# Side-chain requirements of a nanobody against an AMP-binding enzyme domain

A methionine on a helix marked the site, between a proline-rich loop and a polar patch of glutamate, serine and glutamine. The target was an AMP-binding enzyme C-terminal domain-containing protein from Burkholderiales. All structures and outcomes were computed, and binding was never measured.

Target sequence: MIEEPMHGHPAVALAAAVGRPDAHAGEVPAVYVQLRPGATATPAELQDWAQAHIVERAAWPKEVKILPTLPTTPVGKIFKPALTDMEIESVVQDEARSAGISLRSCSVLRDPQRGIVVRWAADQDDGALAQRLGRFTFQTERV

Starting nanobody: QVQLQESGGGLVQPGGSLRLSCAASGTLSLSSYVGWYRQAPGKERELVASIDGVGSTKYAESVEGRFTISRDNVKNTLYLQMNSLKPEDTAMYYCRDYRTDSWGQGTQVTVSS

Predicted complex (target, then binder):
Amino acid sequence: MIEEPMHGHPAVALAAAVGRPDAHAGEVPAVYVQLRPGATATPAELQDWAQAHIVERAAWPKEVKILPTLPTTPVGKIFKPALTDMEIESVVQDEARSAGISLRSCSVLRDPQRGIVVRWAADQDDGALAQRLGRFTFQTERV
Amino acid sequence: QVQLQESGGGLVQPGGSLRLSCAASGTLSLSSYVGWYRQAPGKERELVASIDGVGSTKYAESVEGRFTISRDNVKNTLYLQMNSLKPEDTAMYYCRDYRTDSWGQGTQVTVSS
């Protein structure tokens, strides 16, 4: 639905769609692209392409991000968990900024029993970030 | 907004070594996907090395075998070890955080006799 239309763009070598955590919708689409060698394109150009070629408006990505390479498994398949982790980190840092909190660290762990766990550290200790992060489906730990 | 600060540049003779550092400050830490770029006078900014979200590294062909990218998650610092430096490596070096598309102000590396 998302990846196939993105591969239609002449500059795109690889495209991967992942979910970005969203407090309202649970998650929304995010798209990562690796360009062909020597090709140029901007995130805005690729976003315009997505809107022109993805029929379902709810599947339109909020943004398209360009990486030098998409992370892959040892056998060369795109490793979407790494991209999902980047989206989770982005959400946590956006929420920290909105709460006026400076993060010292943020990491995503995949725990067999708890699922996705975000560990974060900050110098401020007022509980505001923990409360804001409770609106998302991932677990959090202050370290 | 990540604020990135590069350091470690300087003047060095051909064959010499330098280690660049990039520290994040402000409200954000370095993301899982980070890298180094450089821009020589009159040229476009080019990728030098990157670490992706699974820890895999990528190097420009011109620096492979001579440069090593690494990070220290405790210090929240990205490094570029540059060995066997050549005059062609002369450039302003920038670190980049791909999550926020943030850049530092750069640190100058000059390789000359």
């Amino acid at each position: 639905m998302i990846e196939e239309p993105m591969h239609g763009h002449p500059a795109v070598a690889l495209a991967a769609a992942v979910g970005r955590p969203d407090a309202h919708a649970g998650e929304v689409p995010a798209v990562y692209v690796q360009l062909r060698p020597g090709a140029t394109a901007t995130p805005a150009e690729l976003q315009d392409w997505a809107q022109a070629h993805i029929v379902e408006r709810a599947a339109w990505p909020k943004e398209v991000k360009i990486l030098p390479t998409l992370p892959t498994t040892p056998v060369g398949k795109i490793f979407k968990p790494a991209l999902t982790d980047m989206e989770i980190e982005s959400v946590v840092q956006d929420e920290a900024r909105s709460a006026g909190i400076s993060l010292r660290s943020c990491s995503v762990l995949r725990d067999p029993q708890r699922g996705i766990v975000v560990r974060w550290a900050a110098d401020q200790d007022d509980g505001a970030l923990a409360q804001r992060l409770g609106r998302f489906t991932f677990q959090t730990e202050r370290v | 907004q990540v604020q990135l600060q590069e350091s470690g540049g300087g003047l060095v003779q051909p064959g010499g070594s330098l280690r660049l550092s990039c520290a994040a400050s402000g409200t954000l830490s370095l993301s899982s996907y980070v890298g180094w770029y450089r821009q020589a006078p009159g040229k476009e900014r080019e990728l030098v090395a990157s670490i992706d979200g699974v820890g895999s590294t990528k190097y420009a062909e011109s620096v492979e075998g001579r440069f090593t990218i690494s990070r220290d998650n405790v210090k929240n610092t990205l490094y570029l070890q540059m060995n066997s430096l050549k005059p062609e490596d002369t450039a302003m070096y920038y670190c980049r955080d791909y999550r926020t598309d943030s850049w530092g102000q750069g640190t100058q590396v000059t390789v000359s006799s």

Residues were numbered sequentially along each chain. Initially, the binder's CDR2 lay along target Thr69 and Pro71, while CDR1 and CDR3 reached the helix bearing Met86, Glu89 and Gln93. Each round made substitutions in the best nanobody so far, termed the baseline.

## 1. L28M/S32D/V54A/R99N

Binder Leu28 rested on target Gln93, Ser32 grazed Met86 and Glu89, and Val54 touched Pro71 and Phe79. Binder Arg99 formed a salt bridge with Glu89. The variant was predicted to bind far more weakly and was discarded. It could not be placed reliably; adding an acid and removing a base near Glu89 may have caused repulsion.

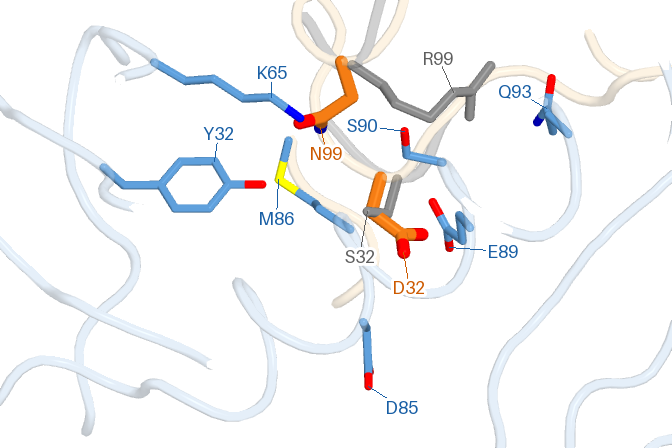
R99N and S32D on the baseline pose near target Met86, Glu89 and Gln93, with old side chains gray, new ones orange and target residues blue. These views use one predicted model apiece and draw its polar contacts as dashes; only those that persist from model to model count as bonds in the text.

## 2. D52Y

Binder Asp52 lay against target Pro71. Tyrosine alone was expected to hurt, so aspartate stayed. No dependable pose emerged to explain why.

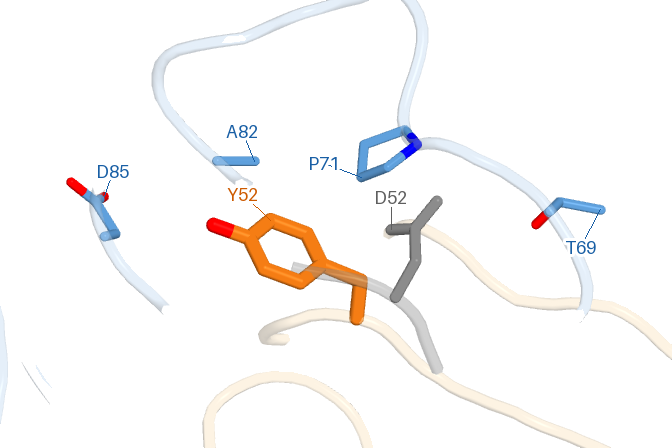
D52Y overlaid on the baseline pose, near target Thr69, Pro71 and Ala82.

## 3. L28I/L30F/D52F/V54T

Binder Leu28 touched target Gln93, Asp52 and Val54 shared Pro71, and Leu30 had no stable partner. Predicted binding was essentially unchanged, and the baseline stood.

In a shifted pose, binder Phe52 reached target Leu67, Pro71, Ala82 and Met86, and Thr54 met Phe79 and Ala82. Binder Ser29 and Ser32 gained hydrogen bonds, but Ile28 left Gln93. The broader contact brought no net benefit.

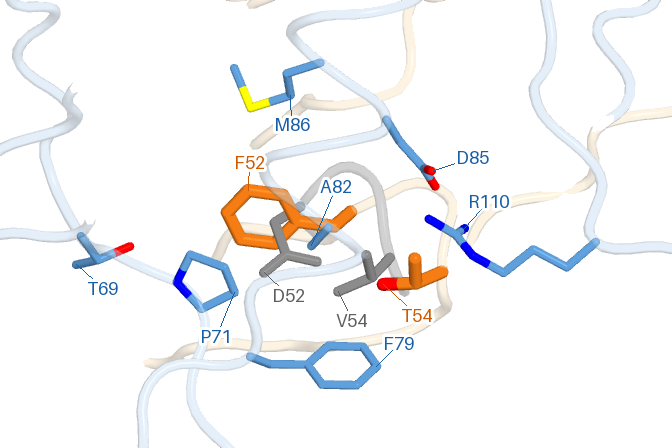
D52F and V54T near target Pro71, Phe79 and Met86, with the old binder overlaid on the new pose.

## 4. R99Q

Besides pairing with target Glu89, binder Arg99 lay along Ser90 and Gln93. Glutamine was computed to be about neutral and was not adopted. It hydrogen-bonded to Glu89 and touched Met86, suggesting that the positive charge was replaceable.

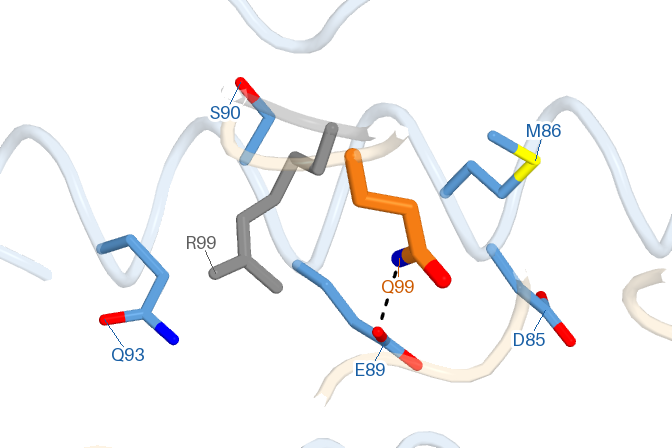
R99Q beside target Met86, Glu89, Ser90 and Gln93.

## 5. L28I/D52W/V54T/Y98V

Binder Tyr98 covered target Leu67 and Pro68, Leu28 met Gln93, and Asp52 and Val54 touched Pro71. Predicted binding was sharply reduced, and the set was dropped. With no trustworthy pose, neither the bulky tryptophan nor the lost tyrosine ring could be singled out.

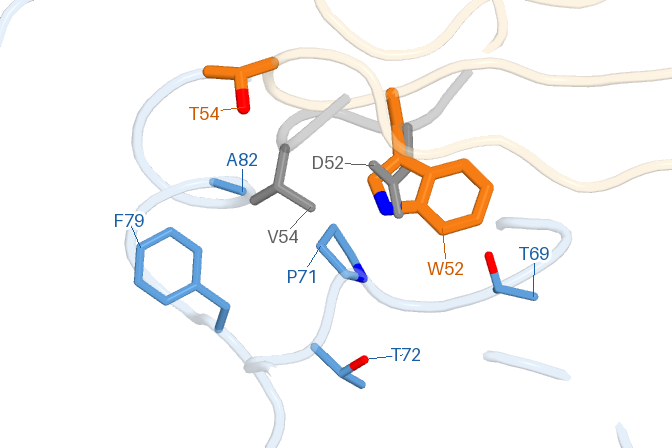
D52W and V54T on the baseline pose, near target Thr69, Pro71 and Phe79.

## 6. G26N/S29A/S32G/Y98K

Binder Gly26 skimmed target Ser102, Ser29 the region around Arg104, and Ser32 the helix, while Tyr98 sat on Leu67 and Pro68. These substitutions were expected to reduce affinity greatly and were rejected. The pose was uncertain, though a charged lysine plausibly suited that nonpolar patch poorly.

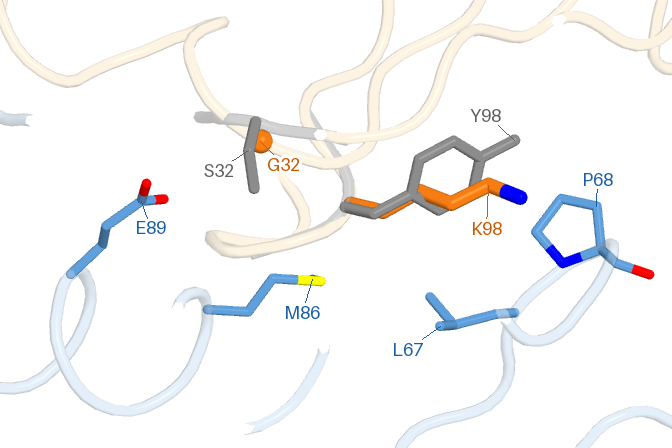
Y98K and S32G on the baseline pose, near target Leu67, Pro68, Met86 and Glu89.

## 7. L28I/D52Y/G53S/K58N

Binder Leu28, Asp52 and Lys58 contacted target Gln93, Pro71 and Thr69, respectively, and Gly53 brushed Pro71 and Ala82. This variant was predicted to bind more tightly and became the baseline.

Binder Tyr52 lay against target Leu70, Pro71 and Met86 and hydrogen-bonded to the Thr69 backbone. Asn58 retained the Thr69 contact, while Ile28 grazed Arg104 and Ser53 had no lasting partner. Elsewhere, binder Ser32 gained a hydrogen bond to Glu89, and Arg99 lost its salt bridge. Because D52Y alone had been unfavorable, the ring probably needed one or more accompanying substitutions to settle here.

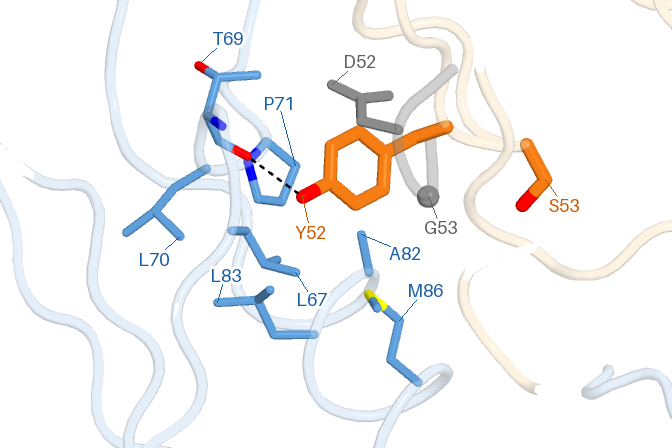
D52Y and G53S near target Thr69, Leu70, Pro71 and Met86.

## 8. S32R

Binder Ser32 now hydrogen-bonded to target Glu89 through both backbone and side chain. Arginine was computed to be strongly unfavorable, and serine remained. No reliable pose was found. Despite its complementary charge, arginine was perhaps too large for so close an approach.

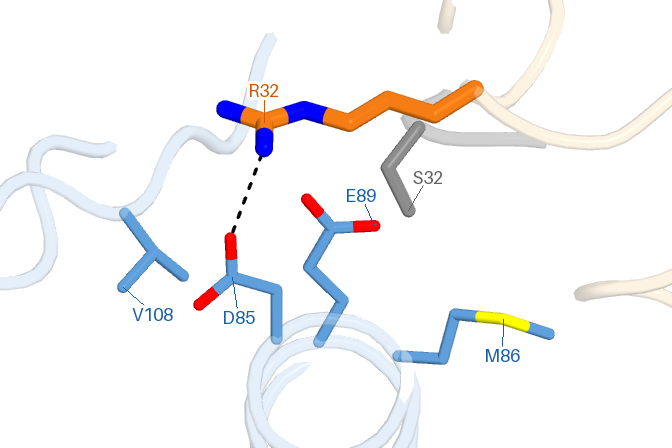
S32R near target Asp85, Met86 and Glu89.

## 9. I28L/Y33H/Y52L/V54P

Binder Tyr33 covered target Leu67, Pro68 and Met86, and Tyr52 spanned loop and helix. Val54 touched target Phe79, and Ile28 grazed Arg104. The combination was expected to hurt considerably and was set aside. Shrinking both tyrosines may have uncovered the nonpolar surface around Met86, but the variant gave no dependable structure.

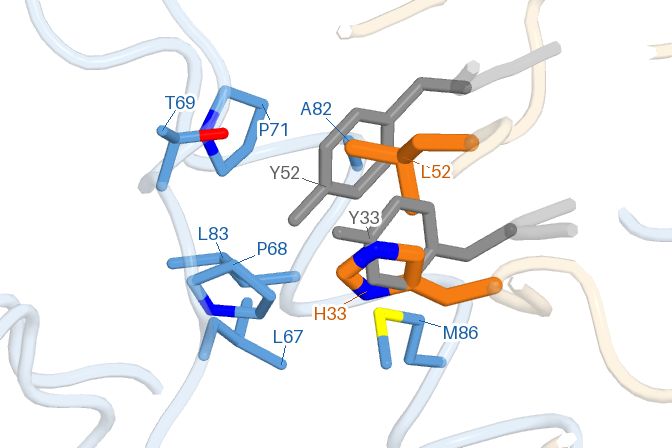
Y52L and Y33H near target Leu67, Pro68, Pro71 and Met86.

## 10. R99I

Binder Arg99 still leaned on target Glu89, without a salt bridge. With isoleucine, predicted binding was greatly improved, and the substitution was carried forward. Ile99 touched Met86 as well as Glu89. A compact hydrocarbon probably covered the methionine without the cost of burying a polar group.

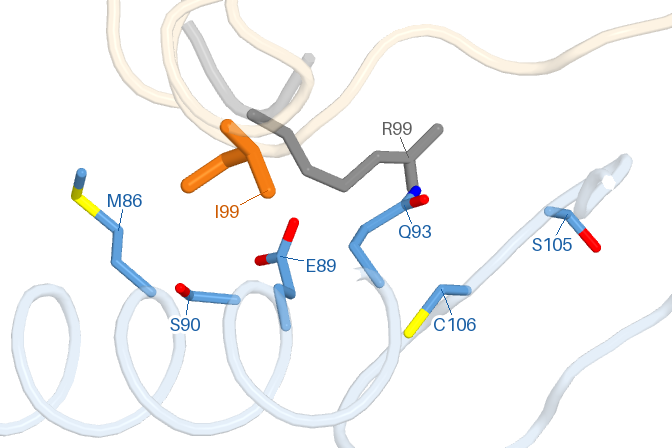
R99I beside target Met86, Glu89 and Ser90.

## 11. S29P/S31D/S32T/T100D

Binder Ser29 made a backbone-to-backbone hydrogen bond with target Arg104 and touched Ser105. Ser32 bonded to target Glu89, while Ser31 and Thr100 brushed Glu89 and Gln93, respectively. The variant was predicted to bind much more weakly, leaving the baseline intact.

Pro29, which lacks an amide hydrogen, lost the backbone bond, and binder Tyr52 left Met86, although Thr32 still bonded to Glu89. The proline or the acids added near Glu89 could have been responsible.

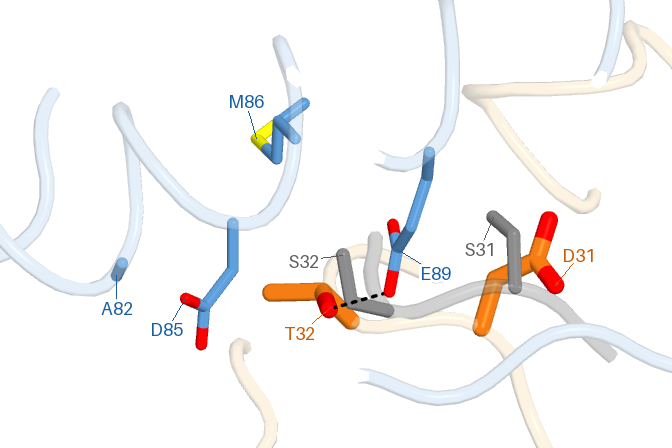
S32T and S31D near target Asp85, Met86 and Glu89.

## 12. Y52K/Y98F/I99V/T100N

Binder Tyr52 bridged the target loop and Met86, Tyr98 touched Pro68, Ile99 met Met86 and Glu89, and Thr100 grazed Gln93. Computed to be highly unfavorable, this set was not kept.

The pose moved, Lys52 found no steady partner, and binder Ser29 lost its hold on the target strand. Removing the ring at position 52 was a likely cause, though this round did not isolate it.

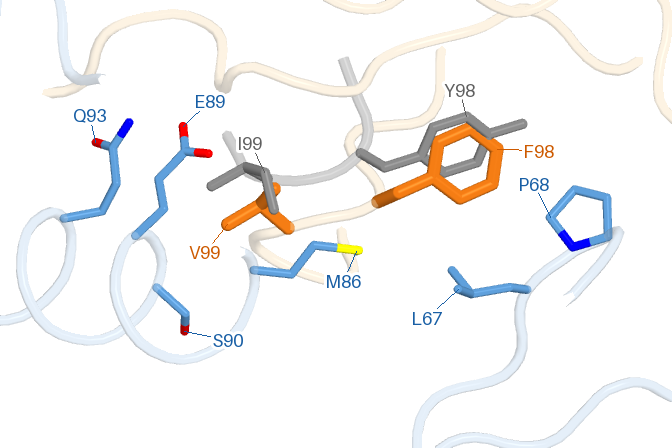
I99V and Y98F near target Leu67, Pro68, Met86 and Glu89.

## 13. T100V

Binder Thr100 only just reached target Gln93. Valine left predicted binding about the same and was not retained. It sat more fully against Gln93, but covering this polar residue apparently offered little.

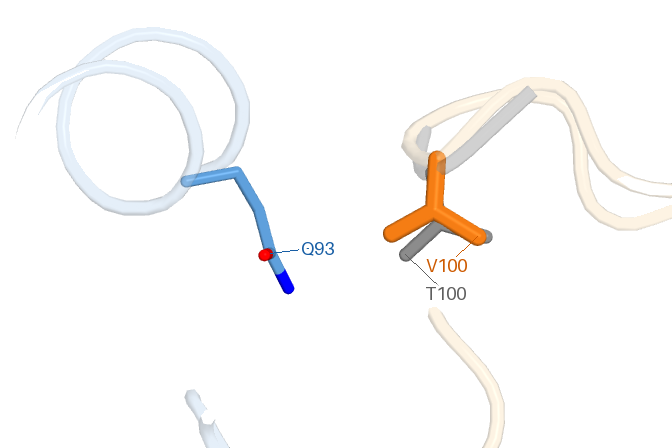
T100V beside target Gln93.

## 14. S56I

Binder Ser56 touched target Pro71 and hydrogen-bonded to the Thr72 backbone. Isoleucine was expected to enhance affinity and entered the baseline. It contacted both Pro71 and Phe79, and binder Tyr33 regained a hydrogen bond to Thr69. The added nonpolar burial seemed to outweigh the loss of serine's bond.

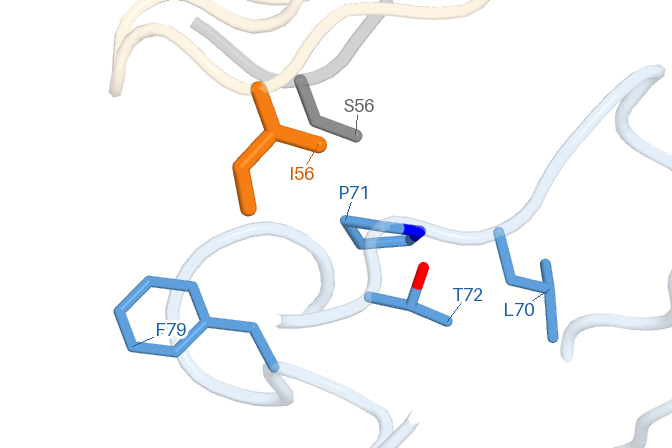
S56I near target Pro71, Thr72 and Phe79.

## 15. Y98L

Binder Tyr98 rested on target Pro68. Predicted binding was greatly reduced with leucine, so tyrosine stayed. Leu98 still touched Pro68, but binder Tyr52 lost contact with Leu70. These small changes hardly explained so large an effect; the ring may have helped orient the binder.

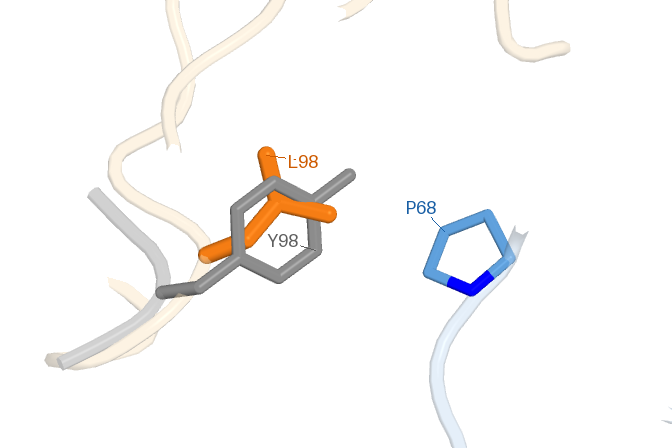
Y98L beside target Pro68.

## The final design and what the predictions favored

The best design carried L28I/D52Y/G53S/S56I/K58N/R99I and was predicted to bind far more tightly than the starting nanobody, with a confidently modelled interface.

Final sequence: QVQLQESGGGLVQPGGSLRLSCAASGTISLSSYVGWYRQAPGKERELVASIYSVGITNYAESVEGRFTISRDNVKNTLYLQMNSLKPEDTAMYYCRDYITDSWGQGTQVTVSS

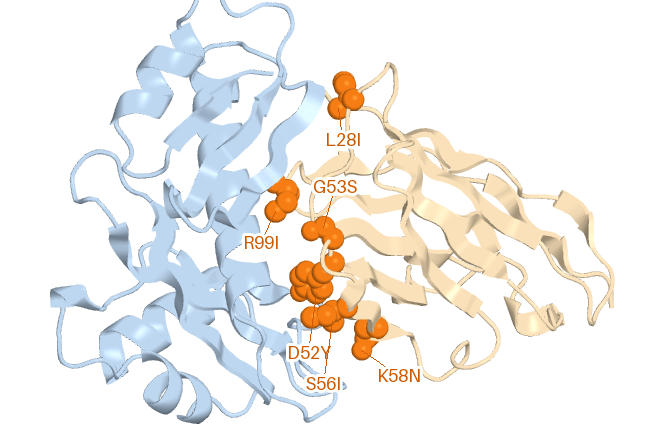
The final complex, with the target pale blue, the binder pale orange and the substituted side chains as orange spheres.

The predictions favored covering the target's nonpolar surface at Leu67, Pro68, Pro71, Phe79 and Met86. On the binder, this meant tyrosines at 33, 52 and 98 and branched hydrocarbons at 54, 56 and 99. Single substitutions supported Ile56, Tyr98 and Ile99 most directly, whereas Tyr52 was favorable only in combination. At the polar edge, small serines at binder positions 29 and 32 supplied hydrogen bonds to the target's Arg104 backbone and Glu89.

The predictions disfavored arginine at 32 and leucine at 98. Less certainly, because they came in groups, they also disfavored acids near target Glu89, proline at 29 and the replacement of Tyr33 or Tyr52. A salt bridge to Glu89 appeared dispensable, and the largest predicted gain came from nonpolar contact with nearby Met86.